User: The target is the YvlB N-terminal domain-containing protein from Bacillota bacterium.

Target sequence: MALSRETMQILEMLSEGKISVEESAKLLEAIQAVEQNRPQKAKTVLVKITEQGKEITNLKIPVKFANLFWRFIPKELQAQIDIELILAQIEAGAVGQLIEIEQKDSDRRIDISLE

Starting minibinder: QEKYISLLSAFAIVFEGFMNLYEENPGRKSFSKKEKKKFKKKTKKLLKKYSFSKKEKKRILKITKKLFEGFDELMNQ

A model of the two together, with the target as the first chain:
Amino acid sequence: MALSRETMQILEMLSEGKISVEESAKLLEAIQAVEQNRPQKAKTVLVKITEQGKEITNLKIPVKFANLFWRFIPKELQAQIDIELILAQIEAGAVGQLIEIEQKDSDRRIDISLE
Amino acid sequence: QEKYISLLSAFAIVFEGFMNLYEENPGRKSFSKKEKKKFKKKTKKLLKKYSFSKKEKKRILKITKKLFEGFDELMNQ
């Protein structure tokens, strides 16, 4: 695994004598704490559906159950939501907003994210 | 009071209800016949709130059965 840019910057400053060993250790500890708190993999799929300006549901699905729900949705409905993209992003360990779909004909908005 | 929602939204509401049922006993590996029957009745009552055709209601209720079957497969492999 390559070192982060922040880690490399701290090591460069240490090697150049711009910071002490104690200062570099403190900075590296701070960076490590941030990276440990960063999620490595999404654990939950959030699905928010709004119709006619009203929130219909705000569904929270643990990723271990994601395939349980997707495989039973009829294929014509699956074509409106890029299920393969969602599953690929779960596999890749992505987090954050994935999909925002606005269907103006139905006055419907679908927001899908990973957290 | 009758309201119009999409079939997709109805599926999402059913999925939310299924997860709520699961969370009553997390870590469970199955649901009893009584629990399945009660959930199906609750889903029928919920669907009366919306303007779905008889065919659409049948599709939505079929999802409840498939969810329990899929759960059994998932938890007992």

Advisor: The structures and binding effects discussed here are all computed, and none has been tested experimentally.

User: What does L67Y/G70D do, in the binder's third helix?

Advisor: It ranks about level with the starting design, which remains the incumbent. Binder position 67 moves its packing from target L68 to F72. Binder D70 replaces a backbone hydrogen bond to target R71 with a salt bridge and packs against R71 and F72, while binder F18 loses target L68. The gains and losses may offset each other.

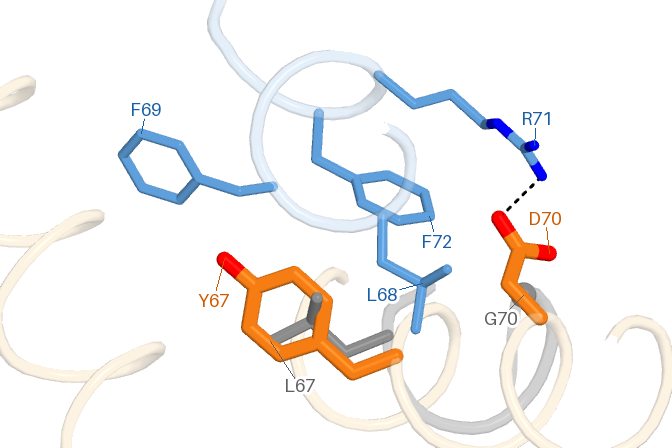
G70D and L67Y near target L68, F69, R71 and F72, with old side chains gray, new ones orange and target residues blue. Here and below, any dashes link polar atoms that lie close in one sampled model; the text counts only contacts that most of the models share.

User: And F15T/E16F, in the first helix?

Advisor: That variant ranks far worse, with no reliable binding pose. In the incumbent, binder F15 packs against target L59 and F69, and binder E16 hydrogen-bonds to target T57. Small, polar threonine probably cannot fill the ring's hydrophobic site, though the phenylalanine at 16 could share the blame.

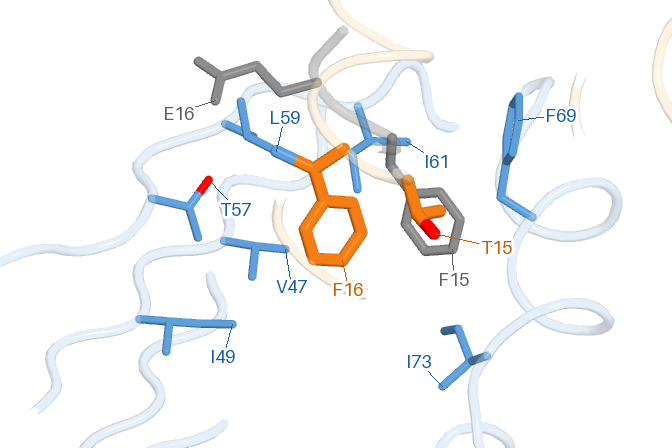
F15T and E16F among target residues including T57, L59, I61 and F69.

User: What about E56Q/K62N?

Advisor: The ranking hardly moves, and the incumbent stays. Neither of these third-helix positions makes a lasting target contact before or after, so their charges seem dispensable. Elsewhere, binder Y22 gains a hydrogen bond to target K64 and binder I13 loses its packing on target I56.

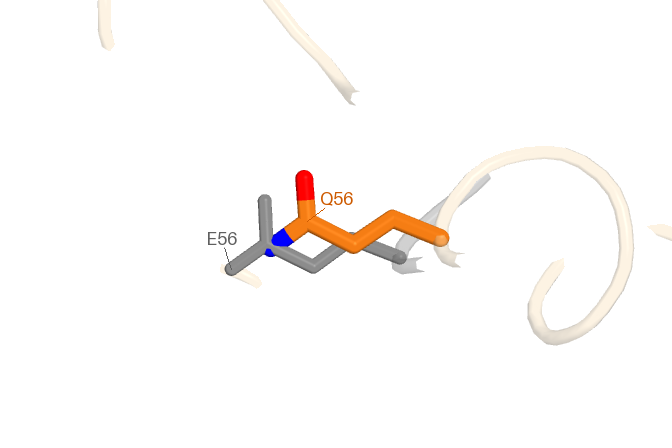
E56Q, with no target residue near enough to draw.

User: How does E16Y/F71L fare?

Advisor: It is predicted to destabilize the complex. Binder Y16 lies against target L59 and K60 but lacks glutamate's hydrogen bond to T57. Binder F71 packs on target F65, whereas leucine only grazes L68. The pose also shifts, and binder S6 and S9 lose their hydrogen bonds to target E51. Losing the aromatic contact is one plausible cause.

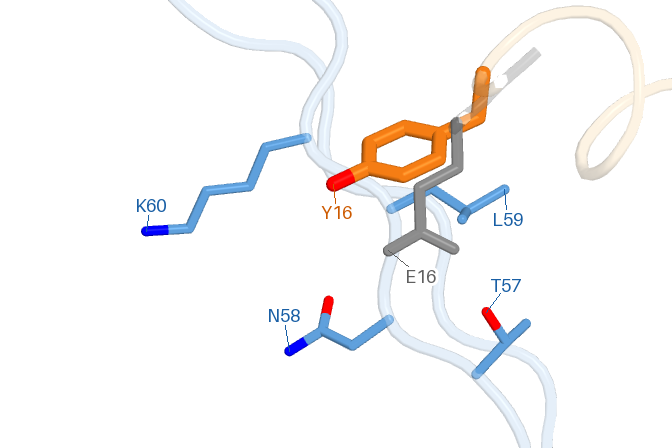
E16Y beside target T57, N58, L59 and K60.

User: What happens with S9K/F18Y, both in the first helix?

Advisor: This pair ranks worse. Lysine might seem a natural partner for target E51, but binder K9 packs on target I56 instead, and the hydrogen bonds from both binder serines, S6 and S9, disappear. At binder position 18, packing on target L68 fades to a light touch. Short serine may suit E51 better, though neither substitution is isolated.

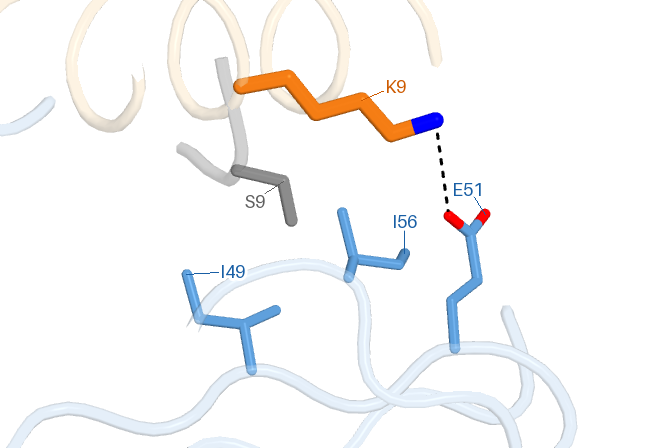
S9K near target I49, E51 and I56.

User: And L8V/A12K/F15D?

Advisor: It ranks far worse, and no dependable pose emerges. In the incumbent, binder L8 packs against target I49, I81 and I110, A12 sits close to target I49 and L59, and F15 meets target L59 and F69. Shortening the leucine and putting two charges against this hydrophobic surface probably sacrifices packing and strips water from groups that need it.

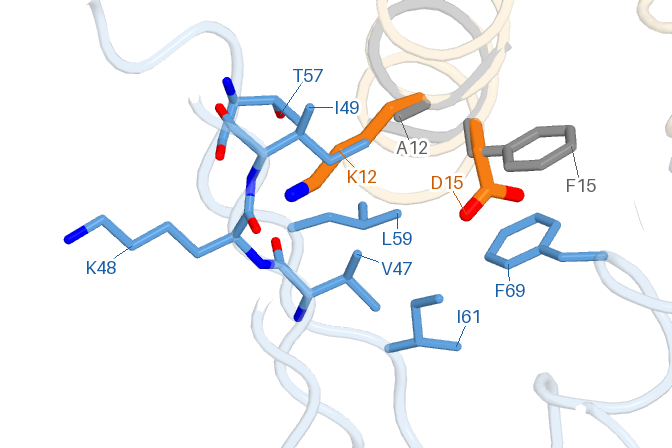
F15D and A12K laid onto the earlier design's pose, near target residues including I49, L59 and F69.

User: What is the outcome for F15Y/F71H/M75F?

Advisor: The complex is predicted to be less stable. Binder Y15 keeps the packing on target L59 and F69. In the third helix, H71 loses target F65 and only brushes L68, while F75 gains packing on target K64 and F65. This is another setback in which position 71 leaves F65, although tyrosine's hydroxyl at 15 could also carry a cost.

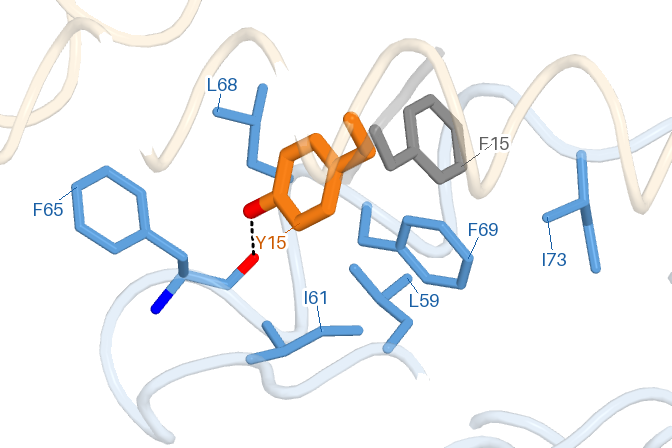
F15Y among target residues including L59, I61, L68 and F69.

User: How about S6L/E16K?

Advisor: No appreciable change is predicted, so the incumbent holds. Binder S6, in the loop before the first helix, loses its hydrogen bonds to target E51, as does S9. Binder K16 keeps target L59 but drops the bond to T57. New packing by binder Y4 on target E76 and L77, and by binder I5 on target Q103, may compensate.

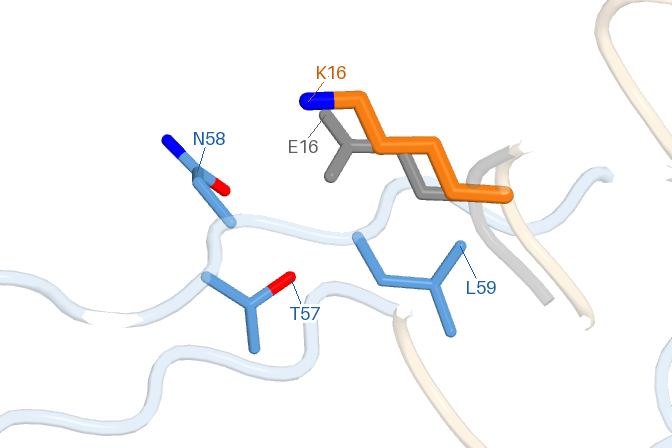
E16K beside target T57, N58 and L59.

User: What does S9L/F15W/Y22M do?

Advisor: It falls far below the incumbent and cannot be placed on the target with confidence. Three first-helix contacts are altered together: S9 with target E51, F15 with target L59 and F69, and Y22 with target F65. Leucine cannot supply serine's side-chain hydrogen bond, tryptophan may be too bulky, and methionine has no ring. Any of these could matter.

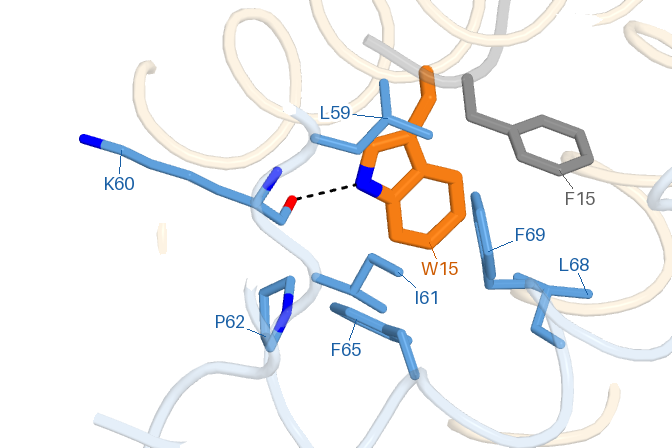
F15W surrounded by target residues including L59, I61, F65 and F69.

User: And I5H/L7M, near the binder's N-terminus?

Advisor: These rank much like the incumbent and are not kept. Binder I5 only skims target E51 and I56, and histidine makes no stable contact. Binder position 7 swaps a faint touch on target L77 for one on P74. Both look peripheral, which may explain the tolerance.

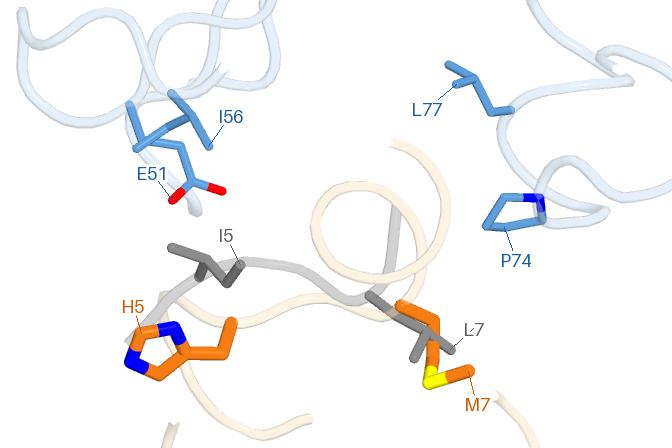
I5H and L7M near target E51, I56, P74 and L77.

User: What about L8K/I63V?

Advisor: The ranking drops steeply, with no trustworthy pose. Lysine at binder position 8 would bring a charge among target I49, I81 and I110, where leucine fits naturally. That seems a likelier cause than trimming third-helix I63, which has only marginal contact with target F72.

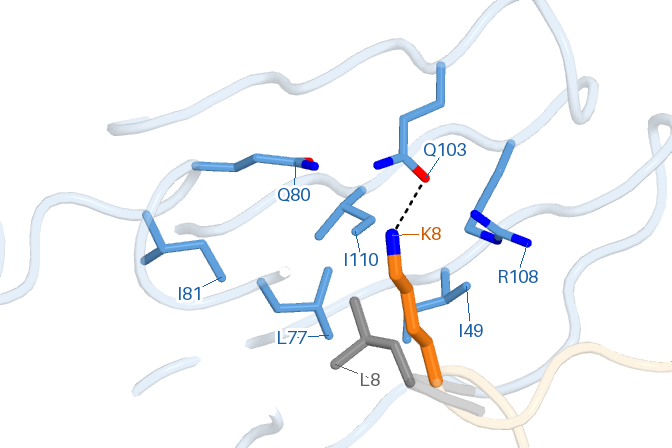
L8K among target residues including I49, L77, I81 and I110.

User: How does I63V/E73N compare?

Advisor: It essentially ties with the incumbent, which stays. Binder V63 still grazes target F72. Binder N73 gives up glutamate's salt bridge to target R71 at no evident cost, perhaps because that pair is exposed to water. The tolerance of I63V here also points to L8K as the problem in the previous variant.

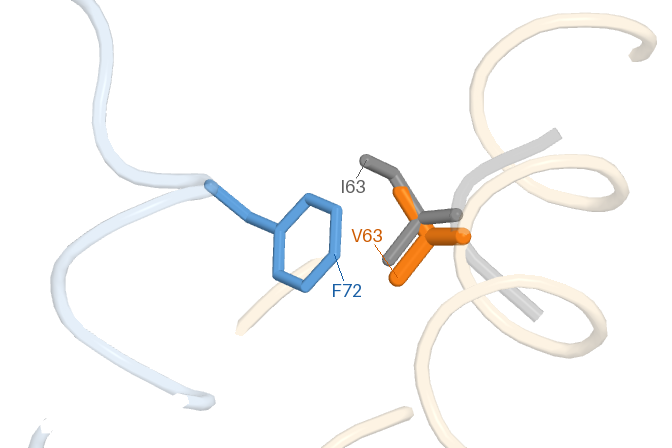
I63V beside target F72.

User: What happens with Y4K/L7G?

Advisor: This variant is predicted to stabilize the complex and becomes the incumbent. Binder Y4 and L7 only brush target E51 and L77, respectively, and their replacements make no persistent contact. Binder L8 gains packing on target R108 and Y22 a hydrogen bond to target K64, while F18 loses target L68 and R59 its salt bridge to target E76. Less bulk may let the first helix settle differently, but the contacts do not clearly explain the gain.

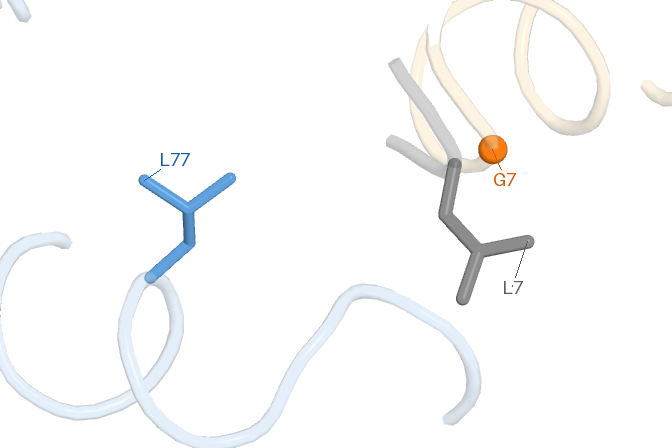
L7G next to target L77.

User: On that background, what does I5W/S6L do?

Advisor: It ranks worse. Binder W5 merely touches target I56. Binder S6 now hydrogen-bonds to both E51 and R108 of the target, and leucine loses those bonds. Binder S9 also loses target E51 and I56, and L8 loses target R108. S6L was tolerated earlier alongside new packing by binder Y4, now replaced, so either that context or the tryptophan may make the difference.

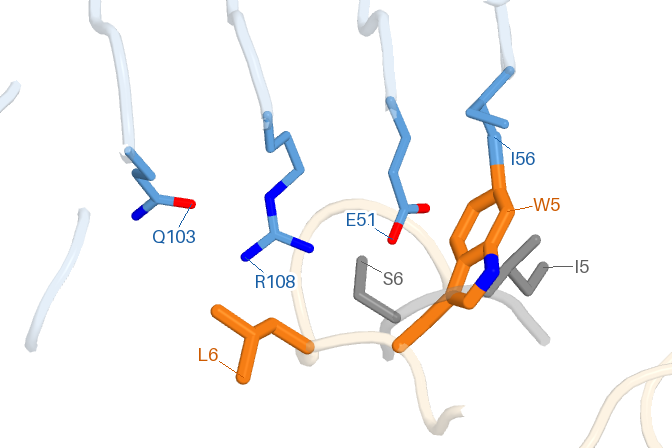
I5W and S6L near target E51, I56, Q103 and R108.

User: And E23I/L74W?

Advisor: The result is a far worse ranking and no credible pose. Binder E23 has only slight contact with target P62, whereas L74, in the third helix, packs against target F65. Tryptophan may crowd that spot, though a contribution from E23I cannot be excluded.

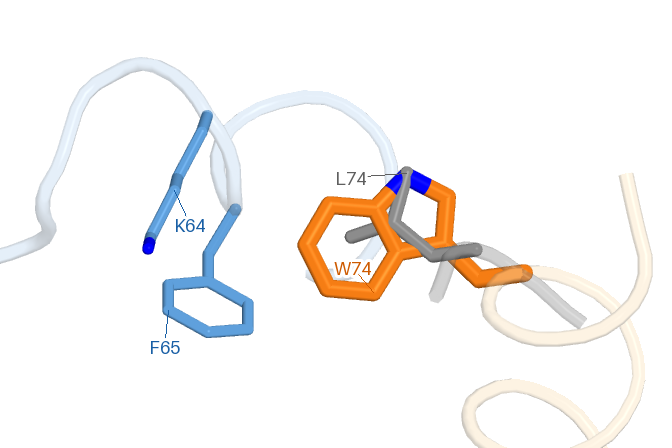
L74W beside target K64 and F65.

User: How does E16K/K49G/L74V fare?

Advisor: It ranks better, and all three substitutions join the incumbent. Binder K16 keeps target L59 while losing the hydrogen bond to T57. Loop position 49 stays clear of the target, and binder V74 still packs on target F65. No new contact accounts for the gain. A smaller residue may fit better at 74, or glycine may ease the loop, but neither is tested alone.

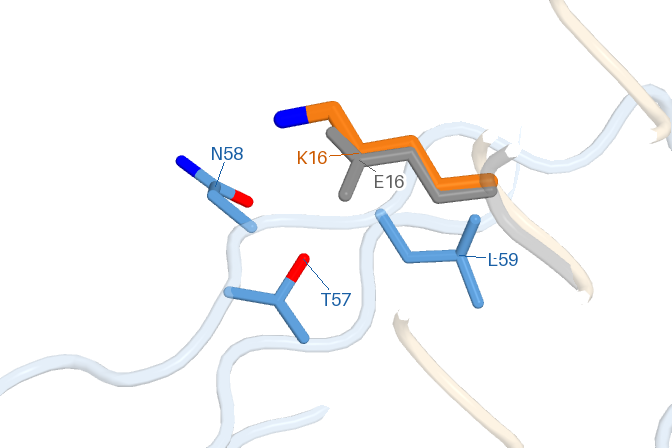
E16K alongside target T57, N58 and L59.

User: What about K3R/F71Y?

Advisor: The pair is predicted to stabilize the complex and is carried forward. Binder K3 has no steady contact in the incumbent, but arginine hydrogen-bonds to the backbone of target E51 and packs on target K54 despite their like charges. Binder Y71 keeps target F65, unlike leucine or histidine there. Binder Y22 adds packing on target P62 and K64, and R59 bonds to the backbone of target F72, though M75 loses target F65. Either substitution could drive the gain.

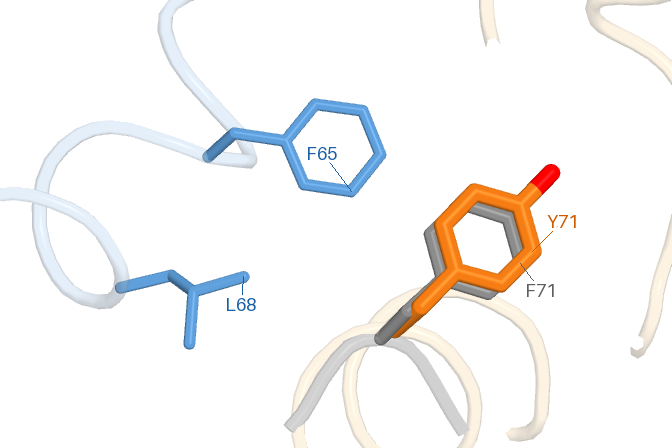
F71Y near target F65 and L68.

User: And I5W/K66G?

Advisor: That ranks far worse, so the incumbent stands. Binder W5 packs on target I56, but binder S9 loses that contact, S6 its backbone hydrogen bond to target E51, and R3 its packing on target K54. Glycine at 66 removes the lysine chain lying against target F72 and may loosen the third helix. Both variants containing I5W rank lower, but each has a second suspect.

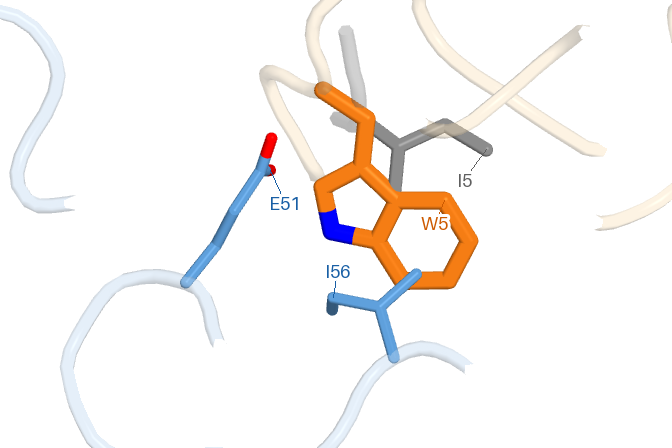
I5W beside target E51 and I56.

User: Which design is best overall, and what does this target want?

Advisor: The best carries K3R/Y4K/L7G/E16K/K49G/F71Y/L74V. It ranks far better than the start and has a confidently predicted interface.

Final sequence: QERKISGLSAFAIVFKGFMNLYEENPGRKSFSKKEKKKFKKKTKKLLKGYSFSKKEKKRILKITKKLFEGYDEVMNQ

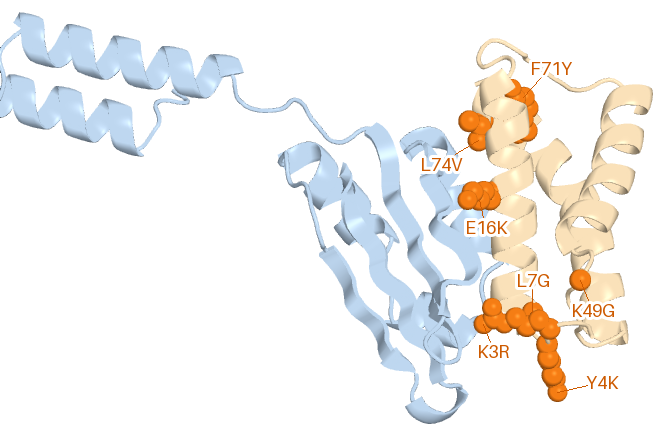
The whole final complex, with the target pale blue, the binder pale orange and side chains that differ from the start as orange spheres.

The predictions favor a hydrophobic face on the binder's first helix: leucine at 8 against target I49, I73, L77 and I110, and phenylalanine at 15 against target L59, I61, L68 and F69. Binder F11, I13 and M19 extend that face, though they are never varied. Around target F65, the favored set is tyrosine at binder 22, phenylalanine or tyrosine at 71, and a modest aliphatic residue such as valine at 74. Binder I63, K66 and L67 cover target F72.

At the polar edge, the predictions favor serines at binder 6 and 9 and arginine at 3, all hydrogen-bonding to target E51. Lysine at 4 and 16 and glycine at 7 and 49 come with improved variants, while the salt bridge from binder 73 appears optional.

The predictions argue against charges at binder 8, 12 or 15, a much smaller or larger residue at 15, leucine or histidine at 71, tryptophan at 5 or 74, and glycine at 66. Each of these is inferred from substitutions made in combination.